# Designing a minibinder against GrpE

The target was GrpE from Chlamydiota, a member of the family of nucleotide exchange factors for the chaperone DnaK. The binding site was a helical surface of largely nonpolar side chains with a few polar ones among them.

Target sequence, possibly a single domain: MLKNKISKIQKSLNKNEKPEEIKDEQKKVKDEQIDYKDKYFRVLAELENMRKRMQKEKQETIKFAIENIICEFLPILDNFENAIKFSQTTSEEIKTWATGFKMIQSQFKDLLHNYGVVSFHSEGNQFDPSFHEAMEILETDEHQDGTILKEFIKGYKNENRTIRPAKVKVAKNKKNLNKEGNNHEKK

Starting minibinder, 63 residues: MPPLPPPGLSPEEVERYSERYFQEFKKIILEKYPDADEDDPEVSEFFKRLRKLFLAFFEAFFG

Co-folded model of the target and the binder:
């Protein structure tokens, strides 16, 4: 619709000078108004896009800060789990105190779940640097290369990233040189 | 952090001690993570849940 108006104005500019001088002046004023409105709406759209981007960046910063705070609590949760594990092998008095630890551990896990933070299983899986940190390496041929033999510290993740990697013991197959007892026959 | 109270607290004392511990912890955390803006609704909800956790702790072990 706007393009048709511009085309009509261009055609009248080409025909008559004296009546066209009056129409030319009106066309210039109208074109300036349309151009000014277009620039105005473009600035408004850019300001709105900037506002949305800044609000999104703020929300992401806050979510990341909460995730970091949660990460500070993970060693405390580890200590609760160790205390509960210890209580299963000790006296009835200590088992009674462990019931209180289990209650608090459960509520802490509920907090984690509300923020999408879950632990993941590591033992028996293949080592993945995105989820695991190798604390120990055992050179052995008794397991597939890269098999996680033991989890020392539980890992946690949310849908977007690893909050804390699991700290694990990893099987590493001996280099071909370590297997050369059998390979010496080939030489 | 304040010294822990003896067990056997009244319900009122449990609330008082849990709130005192929560506020000290919140202060330490906000100093460490200033991007956790207290006025943001998500941060406010996180600390509300954390406060309940502190209360449950004091109820379980000191109440």
């Amino acid at each position: 619709m706007l393009k048709n108006k511009i085309s009509k104005i261009q055609k009248s500019l080409n025909k008559n000078e004296k009546p066209e001088e009056i129409k030319d002046e009106q066309k210039k004023v109208k074109d300036e108004q349309i151009d000014y409105k277009d620039k105005y709406f473009r600035v408004l759209a850019e300001l709105e896009n900037m506002r949305k981007r800044m609000q999104k960046e703020k929300q992401e910063t806050i979510k990341f800060a909460i995730e970091n705070i949660i990460c500070e609590f993970l060693p405390i949760l580890d200590n609760f789990e160790n205390a509960i594990k210890f209580s299963q092998t000790t006296s009835e008095e200590i088992k009674t105190w462990a019931t209180g630890f289990k209650m608090i551990q459960s509520q802490f896990k509920d907090l984690l779940h509300n923020y999408g933070v879950v632990s993941f299983h590591s033992e028996g899986n293949q080592f993945d640097p995105s989820f695991h940190e190798a604390m120990e390496i055992l050179e052995t041929d008794e397991h597939q290369d890269g098999t996680i033999l033991k989890e020392f510290i539980k890992g946690y993740k949310n849908e977007n990233r690893t909050i804390r990697p699991a700290k694990v013991k990893v099987a590493k197959n001996k280099k071909n040189l370590n297997k050369e007892g059998n390979n010496h026959e080939k030489k | 952090m304040p010294p822990l109270p003896p067990p056997g607290l009244s319900p009122e004392e449990v609330e008082r001690y849990s709130e005192r511990y929560f506020q000290e912890f919140k202060k330490i955390i906000l100093e460490k993570y200033p991007d956790a803006d207290e006025d943001d609704p998500e941060v406010s909800e996180f600390f509300k849940r954390l406060r309940k956790l502190f209360l449950a702790f004091f109820e379980a072990f000191f109440g």

All structures and effects on binding described here came from computational prediction, not from experiments.

At the start, the binder's first helix placed Phe25 against target Phe73, Ile29 against Ile69, and Lys32 in a salt bridge with Glu72. A loop led to the second helix, which ran from target Ile62 past Tyr115 to Phe101. Every substitution was made in the binder and judged against the running best.

## Round 1: A36M

A36M outperformed the starting design by a wide margin in silico and became the running best. In the binder's loop, Ala36 had only grazed target Ala65 and Ile69, whereas methionine packed against both. Its longer, flexible side chain probably filled spare nonpolar space, outweighing the loss of binder Tyr33's hydrogen bond to target Glu72.

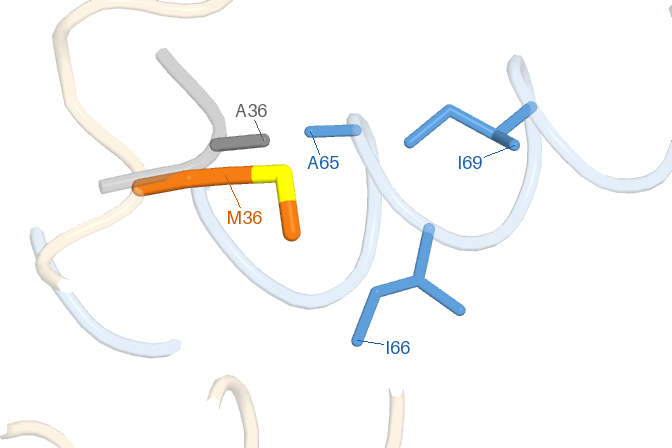
A36M near target Ala65, Ile66 and Ile69, with the old side chain gray, the new one orange and target residues blue. These views use one predicted model apiece and draw its polar contacts as dashes; the description keeps to bonds found in a majority of the models.

## Round 2: E42W+F61H

E42W+F61H badly underperformed in silico and was dropped. On the second helix, Glu42 had rested on target Ile62 and Ile66, and Phe61 on target Phe101 and Ile104. The variant could not be placed reliably. Tryptophan's bulk or histidine's polarity might have been responsible.

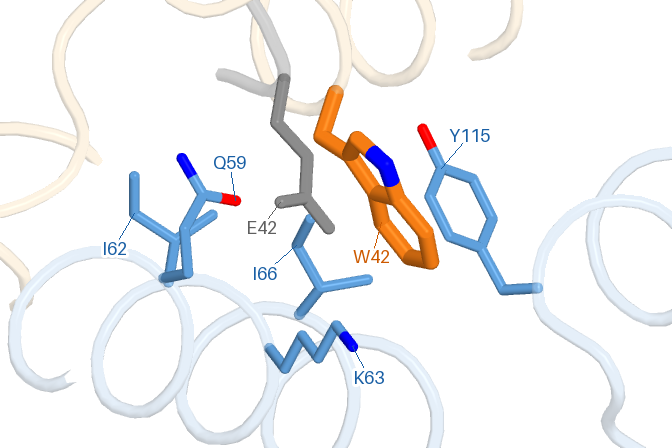
E42W beside target Ile62, Lys63, Ile66 and Tyr115.

## Round 3: F25Y

With F25Y, the design outperformed the running best in silico and replaced it. Tyrosine kept the ring contact with target Phe73, while binder Phe57 and Phe61 newly reached target Phe80. The added hydroxyl showed no hydrogen bond, so local contacts did not explain the gain.

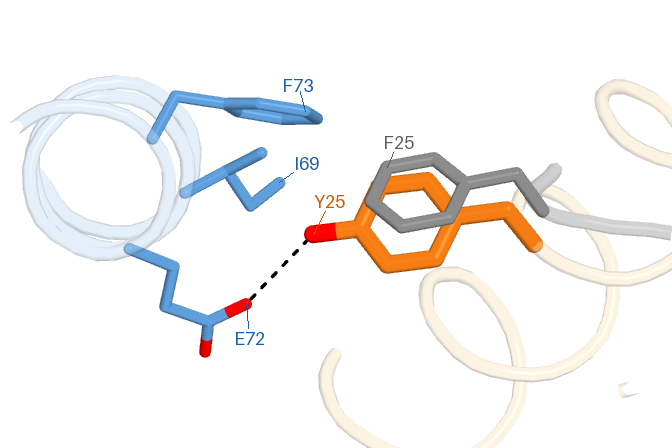
F25Y beside target Ile69, Glu72 and Phe73.

## Round 4: Y25M+F46M

Y25M+F46M was discarded after underperforming heavily in silico. Binder Tyr25 had lain against target Phe73, and Phe46, on the second helix, against target Ile66, Ile69 and Tyr115. No dependable binding arrangement emerged. Methionines preserved nonpolar character but perhaps lacked the shape of the rings.

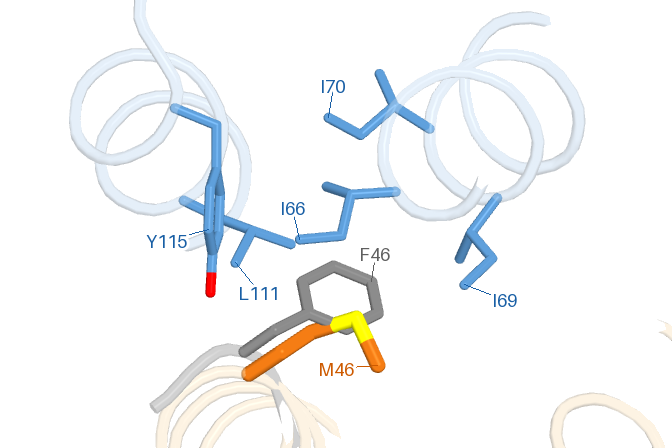
F46M among target Ile66, Ile69, Ile70, Leu111 and Tyr115.

## Round 5: F46N+F57Y

F46N+F57Y also underperformed severely in silico and was not kept. Its position on the target was uncertain. Asparagine put a polar amide where Phe46 had met target isoleucines, while tyrosine added a hydroxyl where Phe57 had met target Phe80. Either could have been costly to bury.

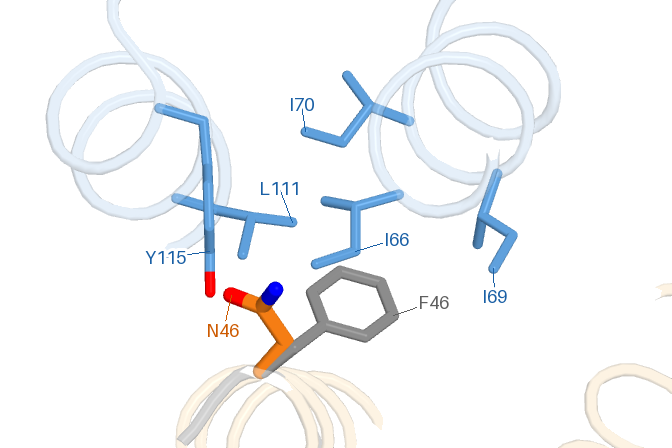
F46N overlaid on the earlier design's pose, near target Ile66, Ile69 and Tyr115.

## Round 6: Y25L+F46P

The running best stayed in place, as Y25L+F46P greatly underperformed it in silico. Gone were the rings facing target Phe73 and the Ile66, Ile69 and Tyr115 patch, and no trustworthy complex was predicted. Proline, lacking a backbone amide hydrogen, may also have disrupted the second helix.

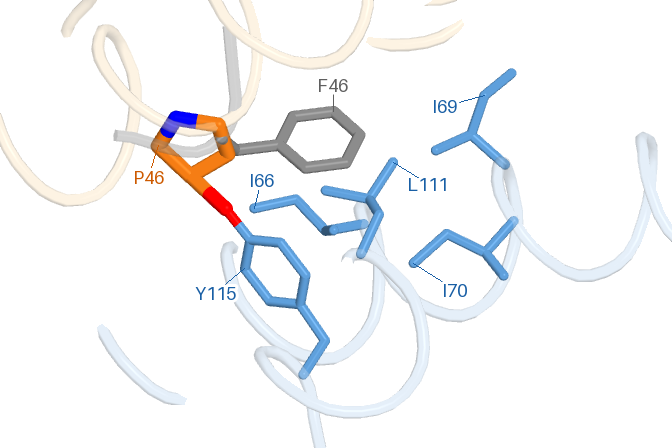
F46P beside target Ile66, Ile69 and Tyr115.

## Round 7: R49N+F57L

R49N+F57L underperformed in silico and was set aside. On the second helix, Arg49 had packed on target Leu111 and Asn114, which the shorter asparagine only brushed. Binder Leu57 retained target Phe80 and added Ile104, but binder Phe61 lost Ile104. Reduced reach at position 49 was one possible cause.

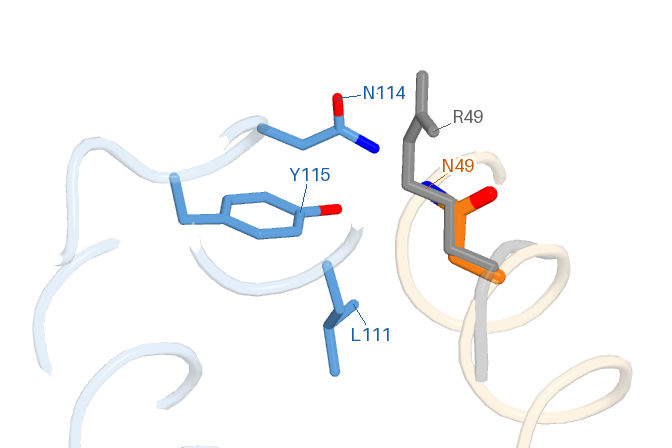
R49N beside target Leu111, Asn114 and Tyr115.

## Round 8: Y33V+F46H

A large in silico underperformance ruled out Y33V+F46H. The binder's loop residue Tyr33 had covered target Ala65 and Ile69, and Phe46 had also met Ile69. The new complex was too uncertain to interpret, though small valine and polar histidine plausibly covered this nonpolar surface less well.

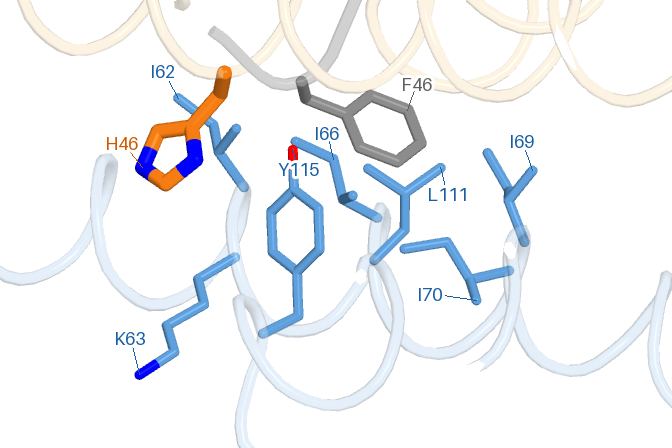
F46H near target Ile66, Ile69, Leu111 and Tyr115.

## Round 9: E42V+F46V

E42V+F46V underperformed sharply in silico and went no further. Binder Glu42 had touched target Lys63 and Ile66, a helical turn from Phe46. No reliable placement was found. Valines are short and favor helices poorly, so both reach and helix stability may have suffered.

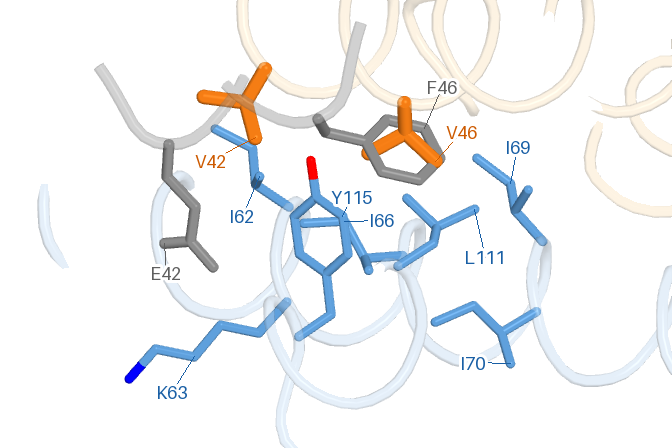
E42V and F46V near target Lys63, Ile66, Ile69 and Tyr115.

## Round 10: Y33I+F46L

Y33I+F46L markedly underperformed in silico, leaving the running best unchanged. Binder Leu46 kept phenylalanine's partners and added target Leu111, but Ile33 touched target Asn68 in place of Ala65 and Ile69. Binder Tyr25 gained a hydrogen bond to the target backbone, while Asp37 lost its salt bridge to target Lys58. The new contacts evidently did not compensate.

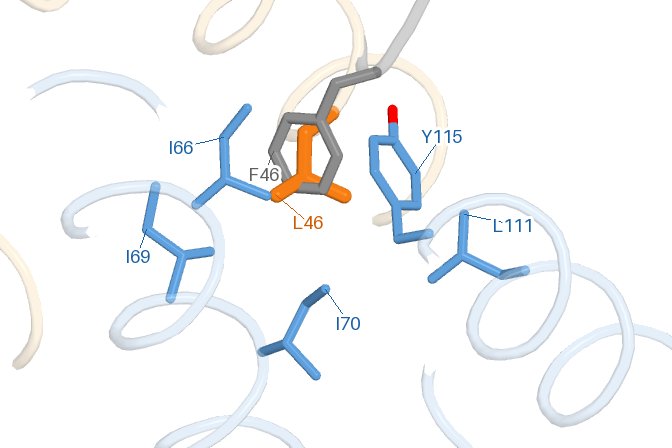
F46L among target Ile66, Ile69, Ile70, Leu111 and Tyr115.

## Round 11: F46L

On its own, F46L underperformed by a wide margin in silico and was rejected. Leucine still met target Ile66, Ile69 and Tyr115. However, binder Glu42 lost target Lys63 and Ile66, and binder Phe57 lost target Phe80. The smaller side chain may have changed how the whole helix sat.

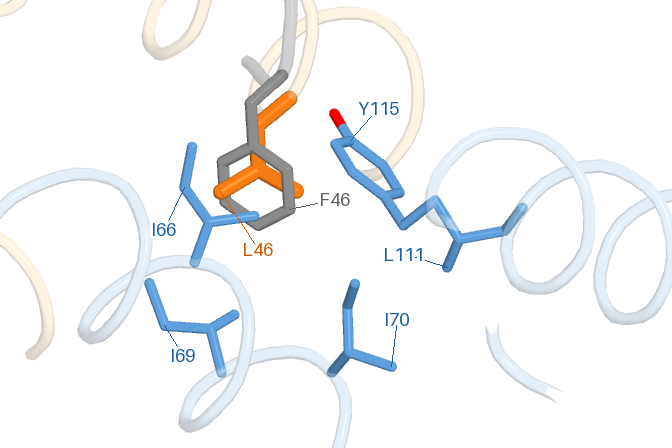
F46L beside target Ile66, Ile69 and Tyr115.

## Round 12: V43E

V43E was not retained, having strongly underperformed in silico. Early in the second helix, Val43 had packed on target Ile62, which glutamate scarcely reached. Binder Met36 also lost target Ile69. A charge probably suited this nonpolar spot poorly and disturbed nearby packing.

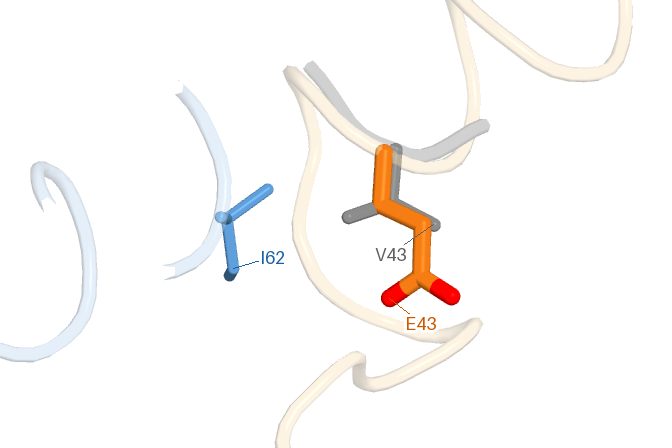
V43E beside target Ile62.

## Round 13: Y25I+F46P

Y25I+F46P drastically underperformed in silico and was abandoned. As in round 6, the rings facing target Phe73 and Tyr115 were removed, and the complex was uncertain. The shared proline was a likely culprit, though it was never tested alone.

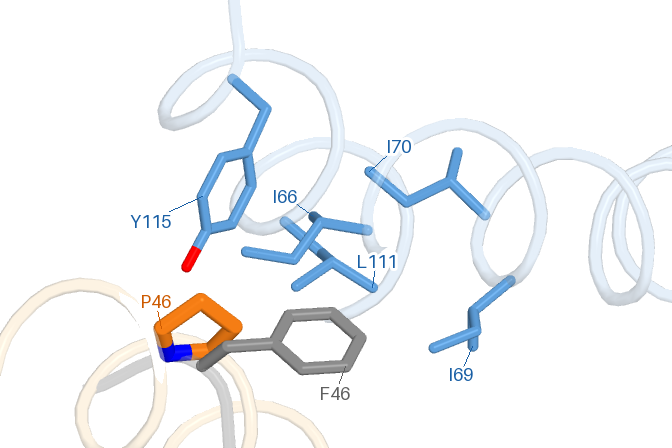
F46P overlaid on the earlier design's pose, near target Ile66, Ile69 and Tyr115.

## Round 14: M36L

M36L underperformed in silico, so methionine stayed. Leucine kept target Ala65 but exchanged Ile69 for Ile62, and the neighboring binder residues Asp35 and Asp37 lost target Thr61 and Lys58, respectively. Together with round 1, this suggested that the loop benefited from a long, unbranched side chain packed against Ile69.

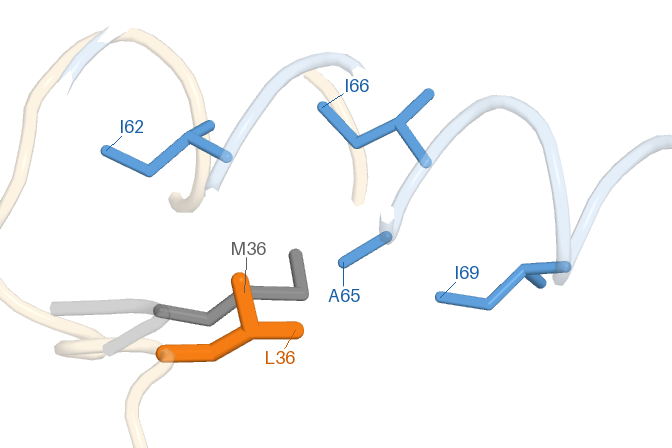
M36L near target Ile62, Ala65, Ile66 and Ile69.

## Round 15: F46L+F57T

F46L+F57T outperformed the running best in silico and was carried forward. Binder Leu46 held target Ile66, Ile69 and Tyr115, and Thr57 held target Phe80. Binder Tyr25 gained a hydrogen bond to the backbone of target Ile69 and packing on Glu72 and Ile76, although binder Tyr33 left Ala65 and Ile69.

The only difference from round 11 was F57T, which therefore turned the outcome around when Leu46 was present. Shrinking both side chains perhaps let the helices settle differently. Thr57 was never tested with Phe46.

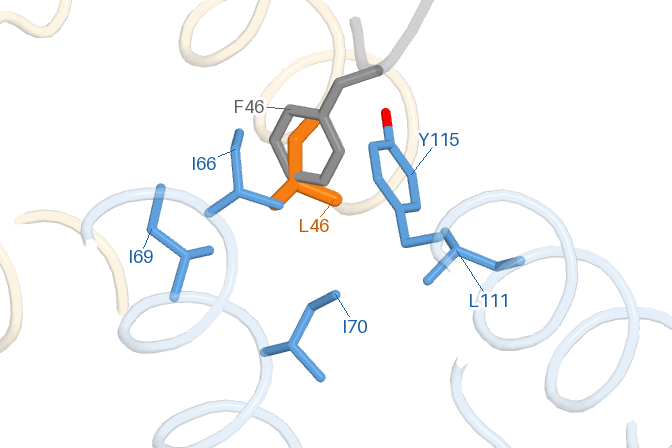
F46L among target Ile66, Ile69, Ile70, Leu111 and Tyr115.

## Round 16: E45L+R49L

E45L+R49L underperformed the new running best in silico and was dropped. Both original second-helix residues had made only glancing contact. Leu45 now packed on target Tyr115, and Leu49 on target Leu111 and Asn114. But the binder shifted, and Tyr25 lost its hydrogen bond and its contacts with target Glu72 and Ile76, possibly outweighing the added packing.

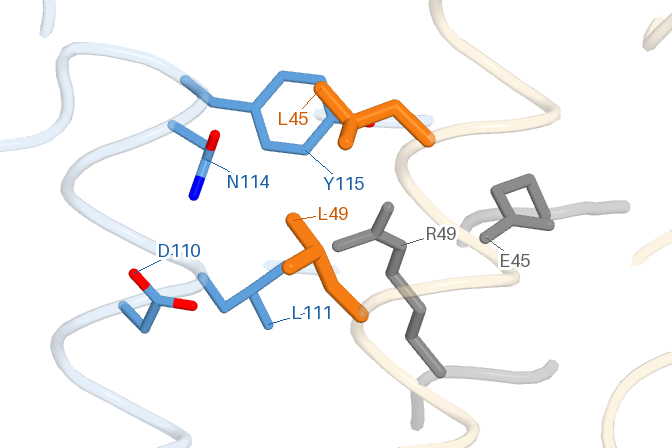
E45L and R49L near target Asp110, Leu111, Asn114 and Tyr115.

## Round 17: V43W

V43W underperformed dramatically in silico and was rejected. Binder Val43 had lightly touched target Ala65, Ile66 and Ile69, and the tryptophan variant had no reliable placement. The large indole probably did not fit: light contact need not mean spare room.

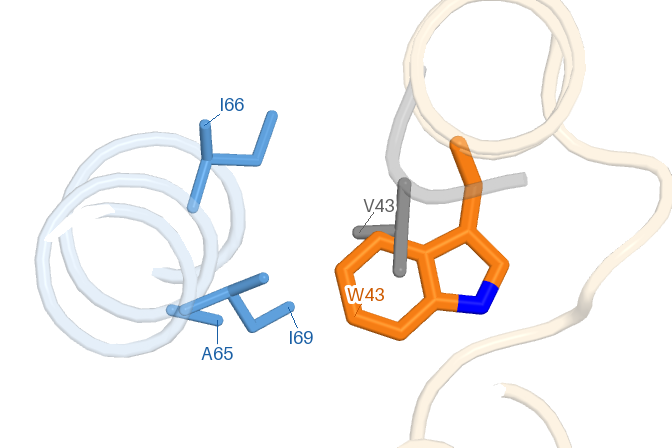
V43W beside target Ala65, Ile66 and Ile69.

## What the target wants from a binder

The best design came from round 15 and carried F25Y+A36M+F46L+F57T. It far outperformed the start in silico, with a confidently predicted interface.

Final sequence: MPPLPPPGLSPEEVERYSERYFQEYKKIILEKYPDMDEDDPEVSELFKRLRKLFLATFEAFFG

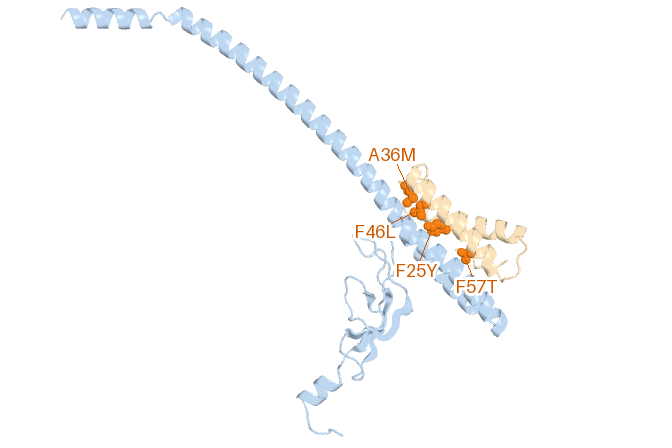
The final complex, with the target pale blue, the binder pale orange and side chains differing from the start as orange spheres.

The predictions favored broad nonpolar coverage. Binder Met36 and Leu46 converged on target Ile69, while Leu50 and Leu53 covered target Leu111. Binder Phe54 met target Phe73, Ile76 and Phe80, and Phe61 lay against target Trp97, Phe101 and Ile104. Polar anchors came from binder Lys32 and Tyr33 at target Glu72, and from Tyr25 at the backbone of target Ile69. Several of these positions were never varied individually.

Among the binder side chains tried, the predictions preferred tyrosine at 25, methionine at 36 and a small nonpolar valine at 43. Position 46 was best served by phenylalanine, or by leucine when paired with Thr57. They disfavored charge or bulk at 43, Leu46 without that partner, and leucines at both 45 and 49. Variants with polar residues or proline at 46 also fared poorly, though always alongside another substitution.